Q: The target is a gamma-glutamylcyclotransferase family protein from Vibrio: MHLVFVYGTLRQGESHHDYLNGSKLLGYFETPPSYALHDLGPYPGLIAGQQSIKGEVYQVDEKTLIKLDVLEDVPVEYRRETIDTPYGLAWIYIYQDTSGLTNLIESGDWCQRI
The starting design is an antibody Fv: VH: QVQLQESGPGLVKPSETLSLTCTVSGFSVTSAILHWVRQAPGKGLEWLGVITSSGGTAYNTPFTSRLTISVDTSKNQFSLKLSSVTAADTAVYYCARTDNNAFAHWGQGTLVTVSS VL: EIVLTQSPDFQSVTPKEKVTITCRASQSVDSKLHWYQQKPDQSPKLLIKHISTLESGIPSRFSGSGSGTDFTLTINSLEAEDAATYYCQQSDYTPKTFGQGTKLEIK

Predicted structure:
């Protein structure tokens, strides 16, 4: 079993949330101000920065984690890193290409990008 | 320069195991997500399965009991084994790598014929 | 499993004409819809990724459009070398799936 912090299309109400069908939501979390959330159009990219990012922590099995890595094209498009949460150490997907990111989501919340 | 090349026997007997190797260059097998795709003669493309950079695998539903994808990091190769083959497994087999979820890089393909 | 249905299965076309190939997904694939060209005895070649982004080295006469479940590949002045089979493919869900293909021939 793994913990995953999700901040984009995997969140409740978002386009890929059904990847987490059968996974347990442990709770909500807002990161320390160590990130920058960019709008890439169909999905976000998260890099190092100065924002706190809103998200959700799920407990997932190994099969689900594999499907998430395929979705995120790890390690070419995204990489996994760990982040401390009140629920334990969780995986977070970090965008690999830091060049050319121009659409900052000022709120730090993918669900409030509009 | 990213390159992939399939190798293995072109003829396999029914009920035996089809075994193929994809040799990659220009990148490490541990730095990408790698796929097998096949195409029966005169038919469309069929996705078989994937191995992640960390060694996790996922297989297309019809193949879950017969397919094994594995990696050999020392040789920079990944492999396909398909057990209990029949004539329906006759196809051109491709290895492929994604960039941003699209299959940007393909091997040349190798025809495997299942025949007695 | 996400089924991709292409139309038409086959089309015979004259050079310089505009060609339209459609792909319908059985459910939304978001932006993860790609197009490939395959000539006889060759590997598939990526033409367009993520609905509308042209792969490097692909002629500008190729374009893609659509959203949700309905997608289109357009060739805006067919050249003789465009005779091939064209596939759409989704990468939004595992298993990855391809359309059945559209074969273009030159009159």
């Amino acid at each position: 079993m793994h913990l995953v912090f999700v901040y984009g299309t995997l969140r409740q109400g978002e386009s890929h949330h059904d990847y987490l069908n059968g996974s347990k939501l442990l709770g909500y979390f807002e990161t320390p101000p160590s990130y920058a959330l960019h709008d890439l159009g169909p999905y976000p990219g998260l890099i190092a920065g100065q924002q706190s990012i809103k998200g959700e922590v799920y407990q997932v099995d190994e099969k689900t984690l594999i499907k998430l890595d395929v979705l995120e094209d790890v390690p070419v498009e995204y990489r996994r890193e760990t982040i401390d949460t009140p629920y334990g150490l969780a995986w977070i997907y970090i965008y690999q290409d830091t060049s050319g990111l121009t659409n900052l989501i000022e709120s730090g919340d993918w669900c409030q990008r509009i | 320069q990213v390159q992939l090349q399939e190798s293995g026997p072109g003829l396999v007997k029914p009920s035996e195991t089809l075994s193929l190797t994809c040799t990659v260059s220009g990148f490490s097998v541990t730095s990408a997500i790698l796929h097998w795709v096949r195409q029966a003669p005169g038919k469309g493309l069929e996705w078989l399965g994937v191995i992640t950079s960390s060694g996790g695998t996922a297989y297309n539903t019809p193949f879950t009991s017969r397919l094994t994808i594995s990696v050999d990091t020392s040789k920079n190769q990944f492999s396909l084994k398909l057990s209990s083959v029949t004539a329906a497994d006759t196809a051109v087999y491709y290895c492929a790598r994604t960039d941003n979820n699209a299959f940007a890089h393909w091997g040349q393909g190798t025809l495997v014929t299942v025949s007695s | 499993e996400i089924v991709l249905t292409q139309s038409p299965d086959f089309q015979s076309v004259t050079p310089k004409e505009k060609v339209t190939i459609t792909c319908r997904a059985s459910q939304s694939v978001d932006s993860k819809l790609h197009w490939y060209q395959q000539k006889p005895d060759q590997s598939p070649k990526l033409l367009i990724k993520h609905i509308s982004t042209l792969e490097s080295g692909i002629p500008s006469r190729f374009s893609g459009s659509g959203s949700g479940t309905d997608f289109t590949l357009t060739i805006n002045s067919l050249e003789a070398e465009d005779a091939a089979t064209y596939y759409c493919q989704q990468s939004d869900y595992t298993p990855k799936t391809f359309g059945q293909g559209t074969k273009l021939e030159i009159k």
How does it sit?

A: Heavy-chain CDR-H3 gathers around target D73, hydrogen bonding to it through T98 and the backbones of N100 and N101. Heavy-chain I33, V50 and S53 cover the target stretch from V70 to P75, while light-chain D92 and Y93 engage target H16, D18 and Y19. Numbering runs sequentially along each chain. All structures and outcomes here are computed predictions, not laboratory measurements.

Q: What does the first candidate, light-chain D30H in CDR-L1, do?

A: Computed binding goes up sharply, and this becomes the working design. Aspartate lies against target H16, whereas histidine reaches S15 too. Its ring may cover that loop better, and shedding a negative charge may suit this acidic target.

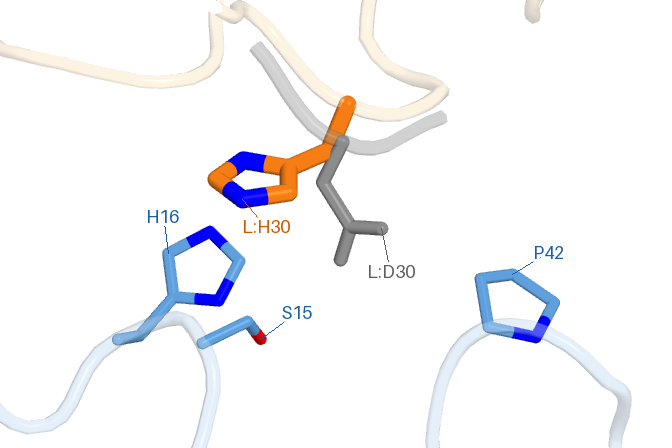
Light-chain D30H, with the old side chain gray, the new one orange, and target S15, H16 and P42 blue. In every panel, a dashed line is a polar contact in that particular model; the description keeps to bonds found in a majority of the models.

Q: And heavy-chain I33L, in CDR-H1?

A: It is predicted to be helpful and is kept. Leucine retains isoleucine's contacts with target V70 and D73 but gives up V74, and heavy-chain V50 parts from target V70. These losses leave the gain unexplained.

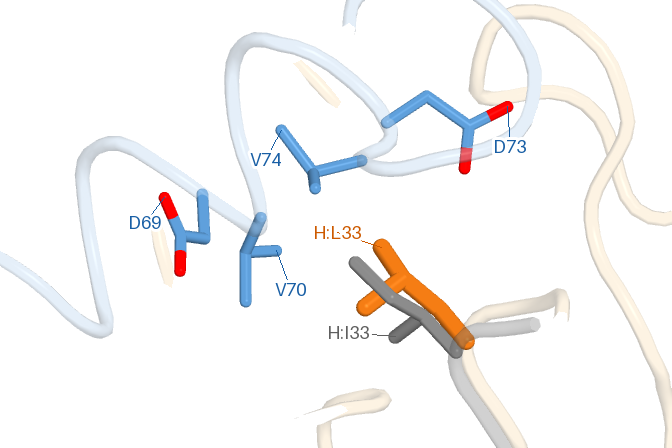
Heavy-chain I33L beside target D69, V70, D73 and V74.

Q: What about heavy-chain L33H?

A: It comes out far behind in the prediction. Leucine rests on target V70 and D73, but with histidine the antibody cannot be placed reliably. A rigid, polar ring may fit poorly beside the valine.

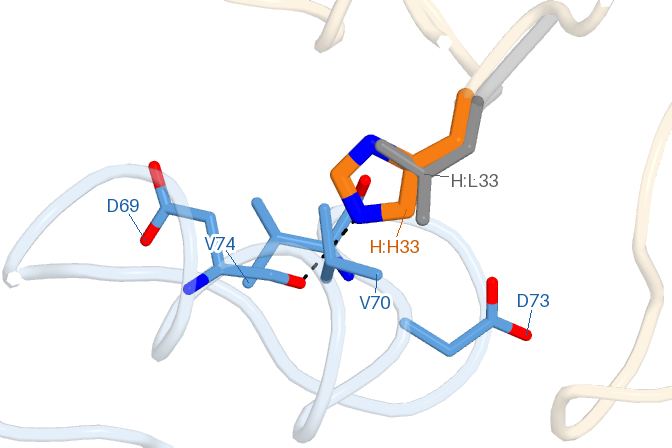
Heavy-chain L33H with target D69, V70, D73 and V74.

Q: And heavy-chain L33N?

A: It underperforms badly in silico, so leucine stays. Asparagine trades leucine's contacts for hydrogen bonds to the target backbone at D69 and V74. These apparently cannot replace nonpolar contact around target V70.

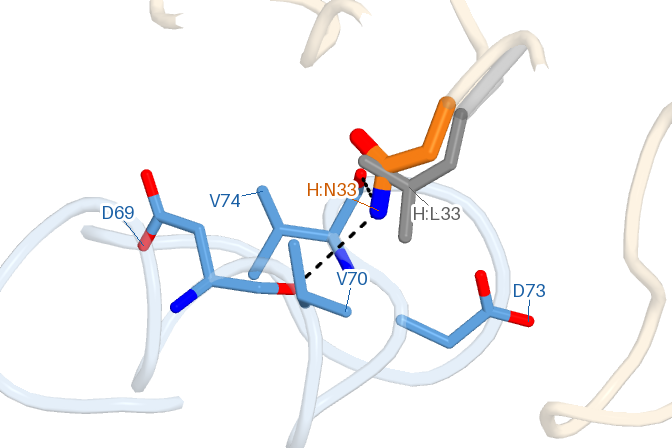
Heavy-chain L33N with target D69, V70, D73 and V74.

Q: How does light-chain K32D, in CDR-L1, fare?

A: Computed binding goes down. Lysine donates a hydrogen bond to the backbone of target L71, while aspartate finds no lasting partner. Heavy-chain N101 also loses its bond to the target V70 backbone. Repulsion from the acidic surface may add to the cost.

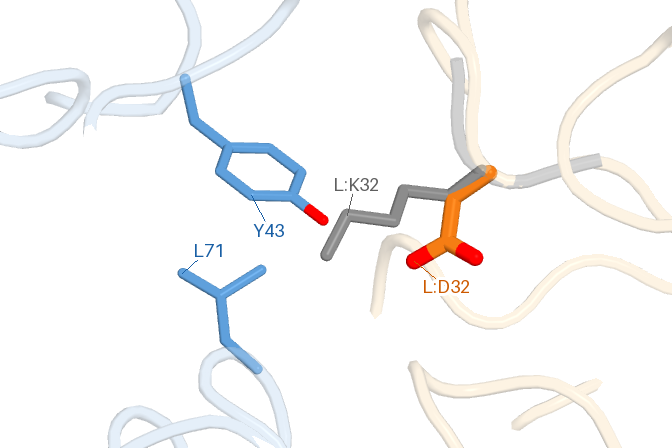
Light-chain K32D near target Y43 and L71.

Q: What happens with heavy-chain T98R, in CDR-H3?

A: The swap is predicted to be very harmful. Threonine hydrogen bonds to target D73, and with arginine no dependable arrangement emerges. Although its charge complements aspartate, arginine is probably too long for this spot.

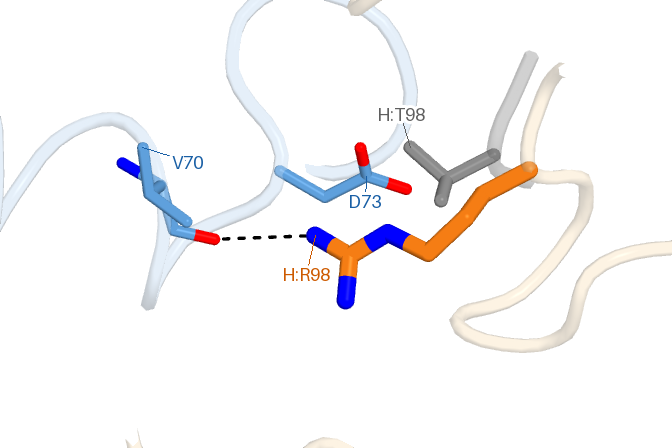
Heavy-chain T98R with target V70 and D73.

Q: And light-chain H50V, in CDR-L2?

A: It comes out behind the working design in the prediction. Histidine grazes target Y43, and valine grazes P42 instead. Such faint contacts do not account for the drop.

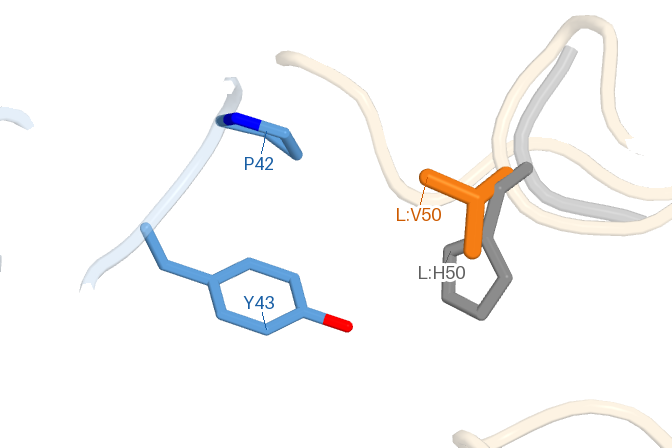
Light-chain H50V near target P42 and Y43.

Q: What does heavy-chain N100Y do in CDR-H3?

A: It outperforms the working design in silico and is carried forward. The backbone bond to target D73 and the contact with E77 persist, and tyrosine also reaches target V76. Its broad ring plausibly covers more of this loop.

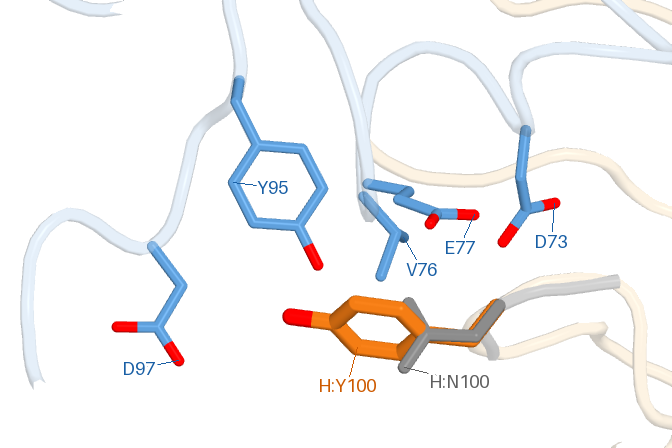
Heavy-chain N100Y among target D73, V76, E77, Y95 and D97.

Q: And next door, heavy-chain N101H?

A: Computed binding falls, so asparagine stays. Histidine keeps the bonds to target L71 and D73 and leans on L71, but loses the bond to the V70 backbone. Light-chain K32 also lets go of target Y43 and L71, suggesting that the ring crowds its neighbors.

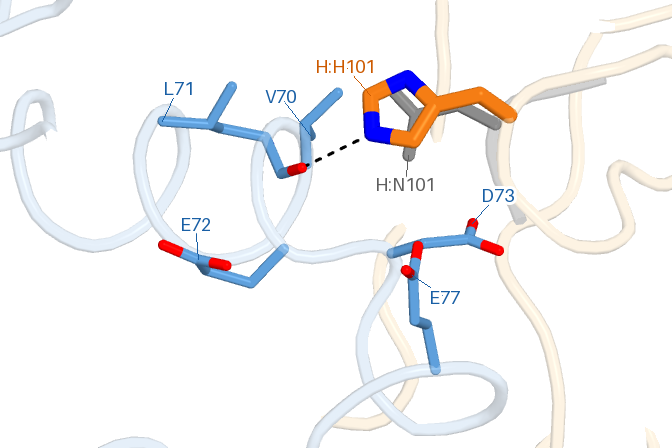
Heavy-chain N101H with target V70, L71, E72, D73 and E77.

Q: What about heavy-chain S54N, in CDR-H2?

A: It is predicted to be harmless, but brings no gain and is not kept. Both side chains only skim target D69 and R80.

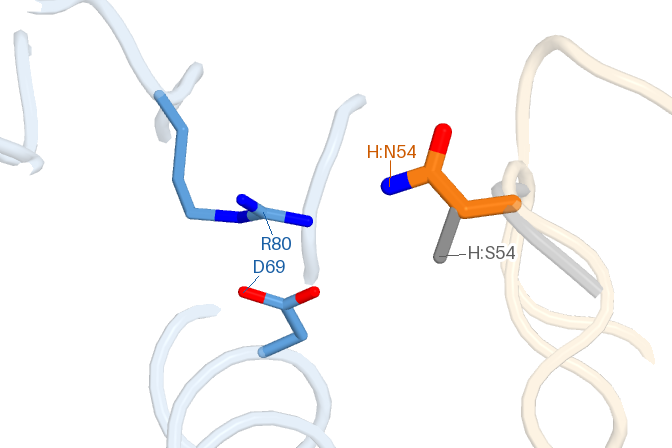
Heavy-chain S54N near target D69 and R80.

Q: How does light-chain Y93P, in CDR-L3, compare?

A: This candidate underperforms in silico. Proline still meets target Y19 but loses tyrosine's hydrogen bond and close fit with D18. Light-chain D92 gains a bond to target Y19 yet no longer rests against H16. Light-chain K32 leaves target Y43, and heavy-chain N101 loses its backbone bond to target D73. Proline may reshape the loop enough to unsettle both chains.

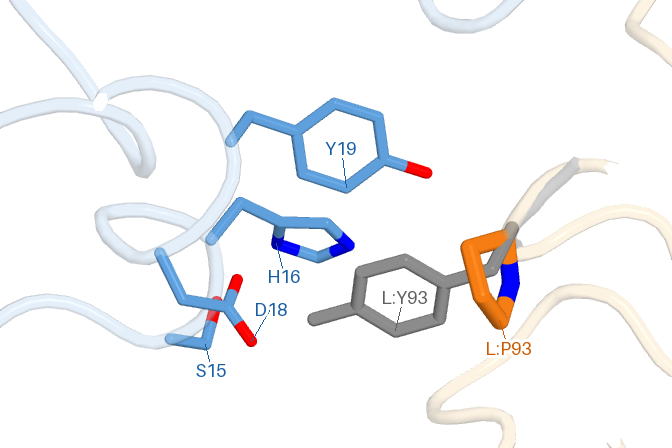
Light-chain Y93P with target S15, H16, D18 and Y19.

Q: And heavy-chain S54T?

A: Computed binding holds about level, and serine stays. Threonine brushes target R80 and drops the faint contact with D69, which seems to matter little.

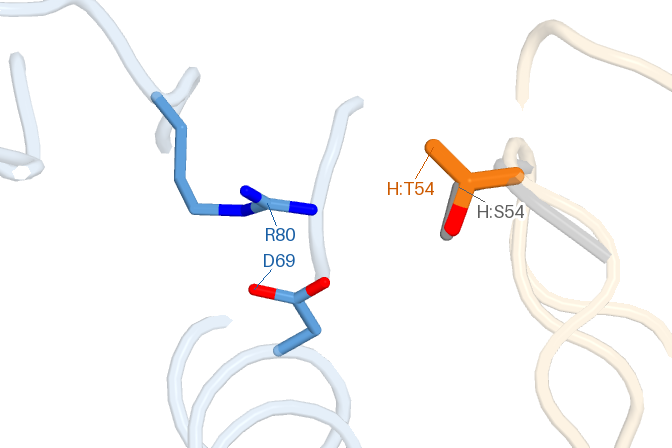
Heavy-chain S54T near target D69 and R80.

Q: What comes of heavy-chain Y100L?

A: It is predicted to be harmful. Leucine preserves the backbone bond to target D73 and the contact with E77, but misses V76. Being hydrophobic is apparently not enough without tyrosine's reach or flat shape.

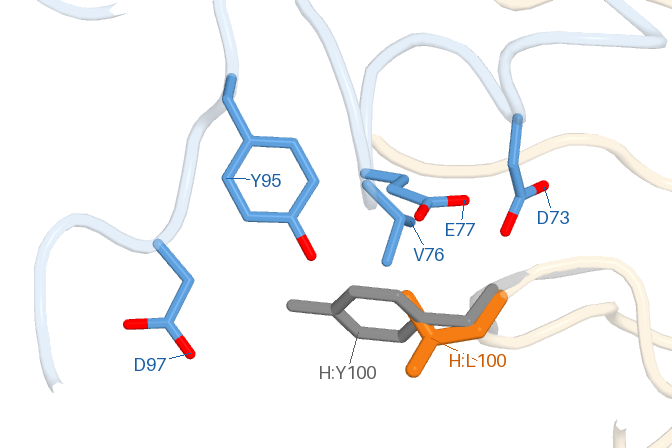
Heavy-chain Y100L among target D73, V76, E77, Y95 and D97.

Q: And heavy-chain T57V, in CDR-H2?

A: It comes out about even in the prediction and is not adopted. Either residue makes only glancing contact with target I66, so threonine's hydroxyl seems to contribute little.

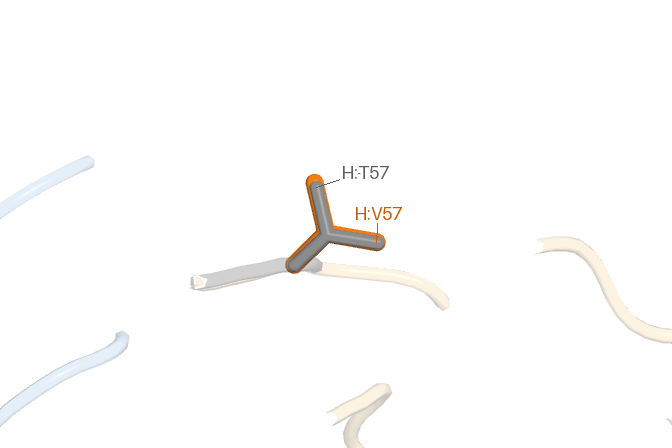
Heavy-chain T57V, with no target residue near enough to show.

Q: What does light-chain D92N do in CDR-L3?

A: Computed binding goes down steeply. Aspartate sits against target H16 and hydrogen bonds to it, while its backbone bonds to target Y19. With asparagine the antibody docks differently, leaving this residue only loosely near target V70, L71 and D73. Since the two side chains are similar in size, the carboxylate probably helps fix the orientation.

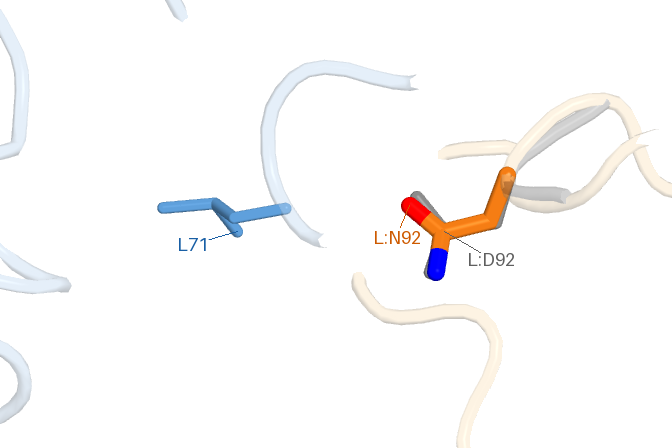
Light-chain D92N near target L71, with the old binder overlaid on the new pose.

Q: And light-chain K96Y, in the same loop?

A: It comes out ahead in the prediction and joins the working design. Lysine hardly reaches target V70, whereas tyrosine settles against it. An aromatic face on that nonpolar side chain seems to outweigh the loss of light-chain K32's bond to the target L71 backbone.

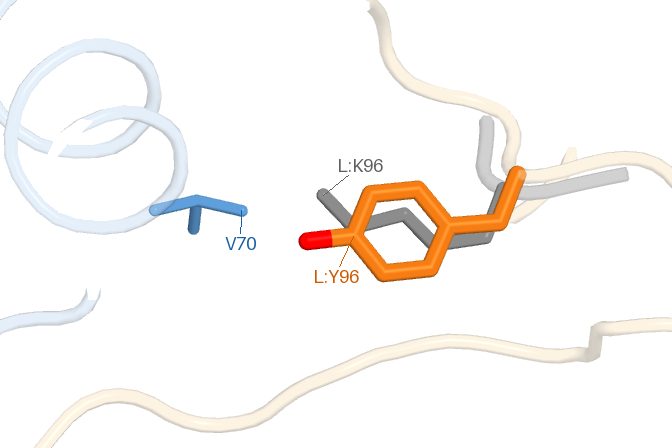
Light-chain K96Y beside target V70.

Q: What about heavy-chain S54Q?

A: The swap is neutral in silico, and serine remains. Despite its length, glutamine has the same marginal contact with target D69 and R80.

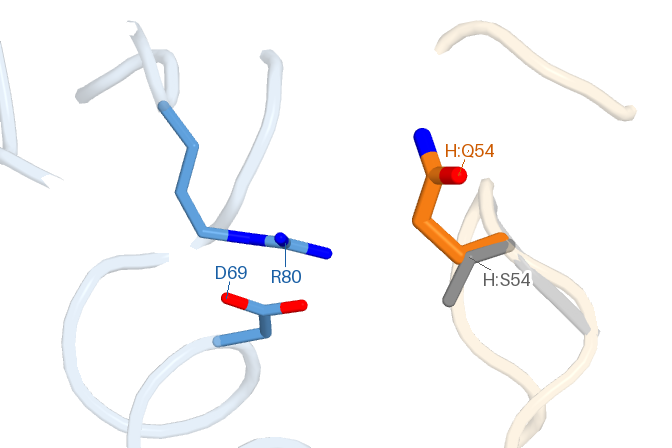
Heavy-chain S54Q near target D69 and R80.

Q: And heavy-chain Y100A?

A: It falls behind in the prediction. Alanine keeps the backbone bond to target D73 but loses tyrosine's contact with E77. Heavy-chain D99, which meets target V76 in the working design, loses that contact too, so the ring may also support its own loop.

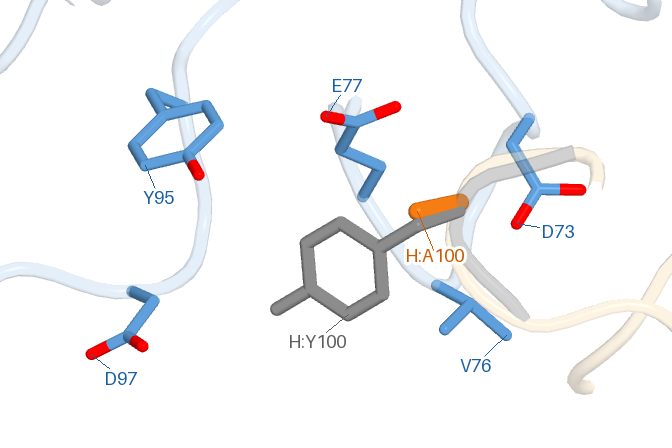
Heavy-chain Y100A among target D73, V76, E77, Y95 and D97.

Q: Which design leads overall?

A: The one combining heavy-chain I33L+N100Y with light-chain D30H+K96Y. It far outperforms the start in silico, and its interface is predicted with confidence: VH: QVQLQESGPGLVKPSETLSLTCTVSGFSVTSALLHWVRQAPGKGLEWLGVITSSGGTAYNTPFTSRLTISVDTSKNQFSLKLSSVTAADTAVYYCARTDYNAFAHWGQGTLVTVSS VL: EIVLTQSPDFQSVTPKEKVTITCRASQSVHSKLHWYQQKPDQSPKLLIKHISTLESGIPSRFSGSGSGTDFTLTINSLEAEDAATYYCQQSDYTPYTFGQGTKLEIK

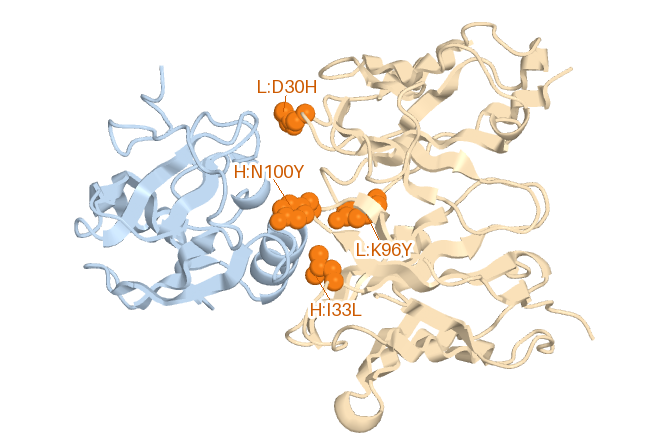
The whole final complex, with the target pale blue, the binder pale orange and side chains that differ from the start as orange spheres.

Q: What does this target want from a binder?

A: The predictions favor compact polar residues around target D73: heavy-chain T98 and N101, supported by backbone bonds from CDR-H3. They favor nonpolar surface against target V70, from heavy-chain L33 and light-chain Y96, and a large aromatic, heavy-chain Y100, beside target E77. At the target patch of S15, H16, D18 and Y19, they prefer the rings of light-chain H30 and Y93 and the carboxylate of light-chain D92.

Heavy-chain positions 54 and 57 appear indifferent to the swaps tried. The largest predicted penalties come from polar residues at heavy-chain 33, arginine at heavy-chain 98 and asparagine at light-chain 92. The predictions also argue against smaller side chains at heavy-chain 100, histidine at heavy-chain 101, and light-chain K32D, H50V and Y93P.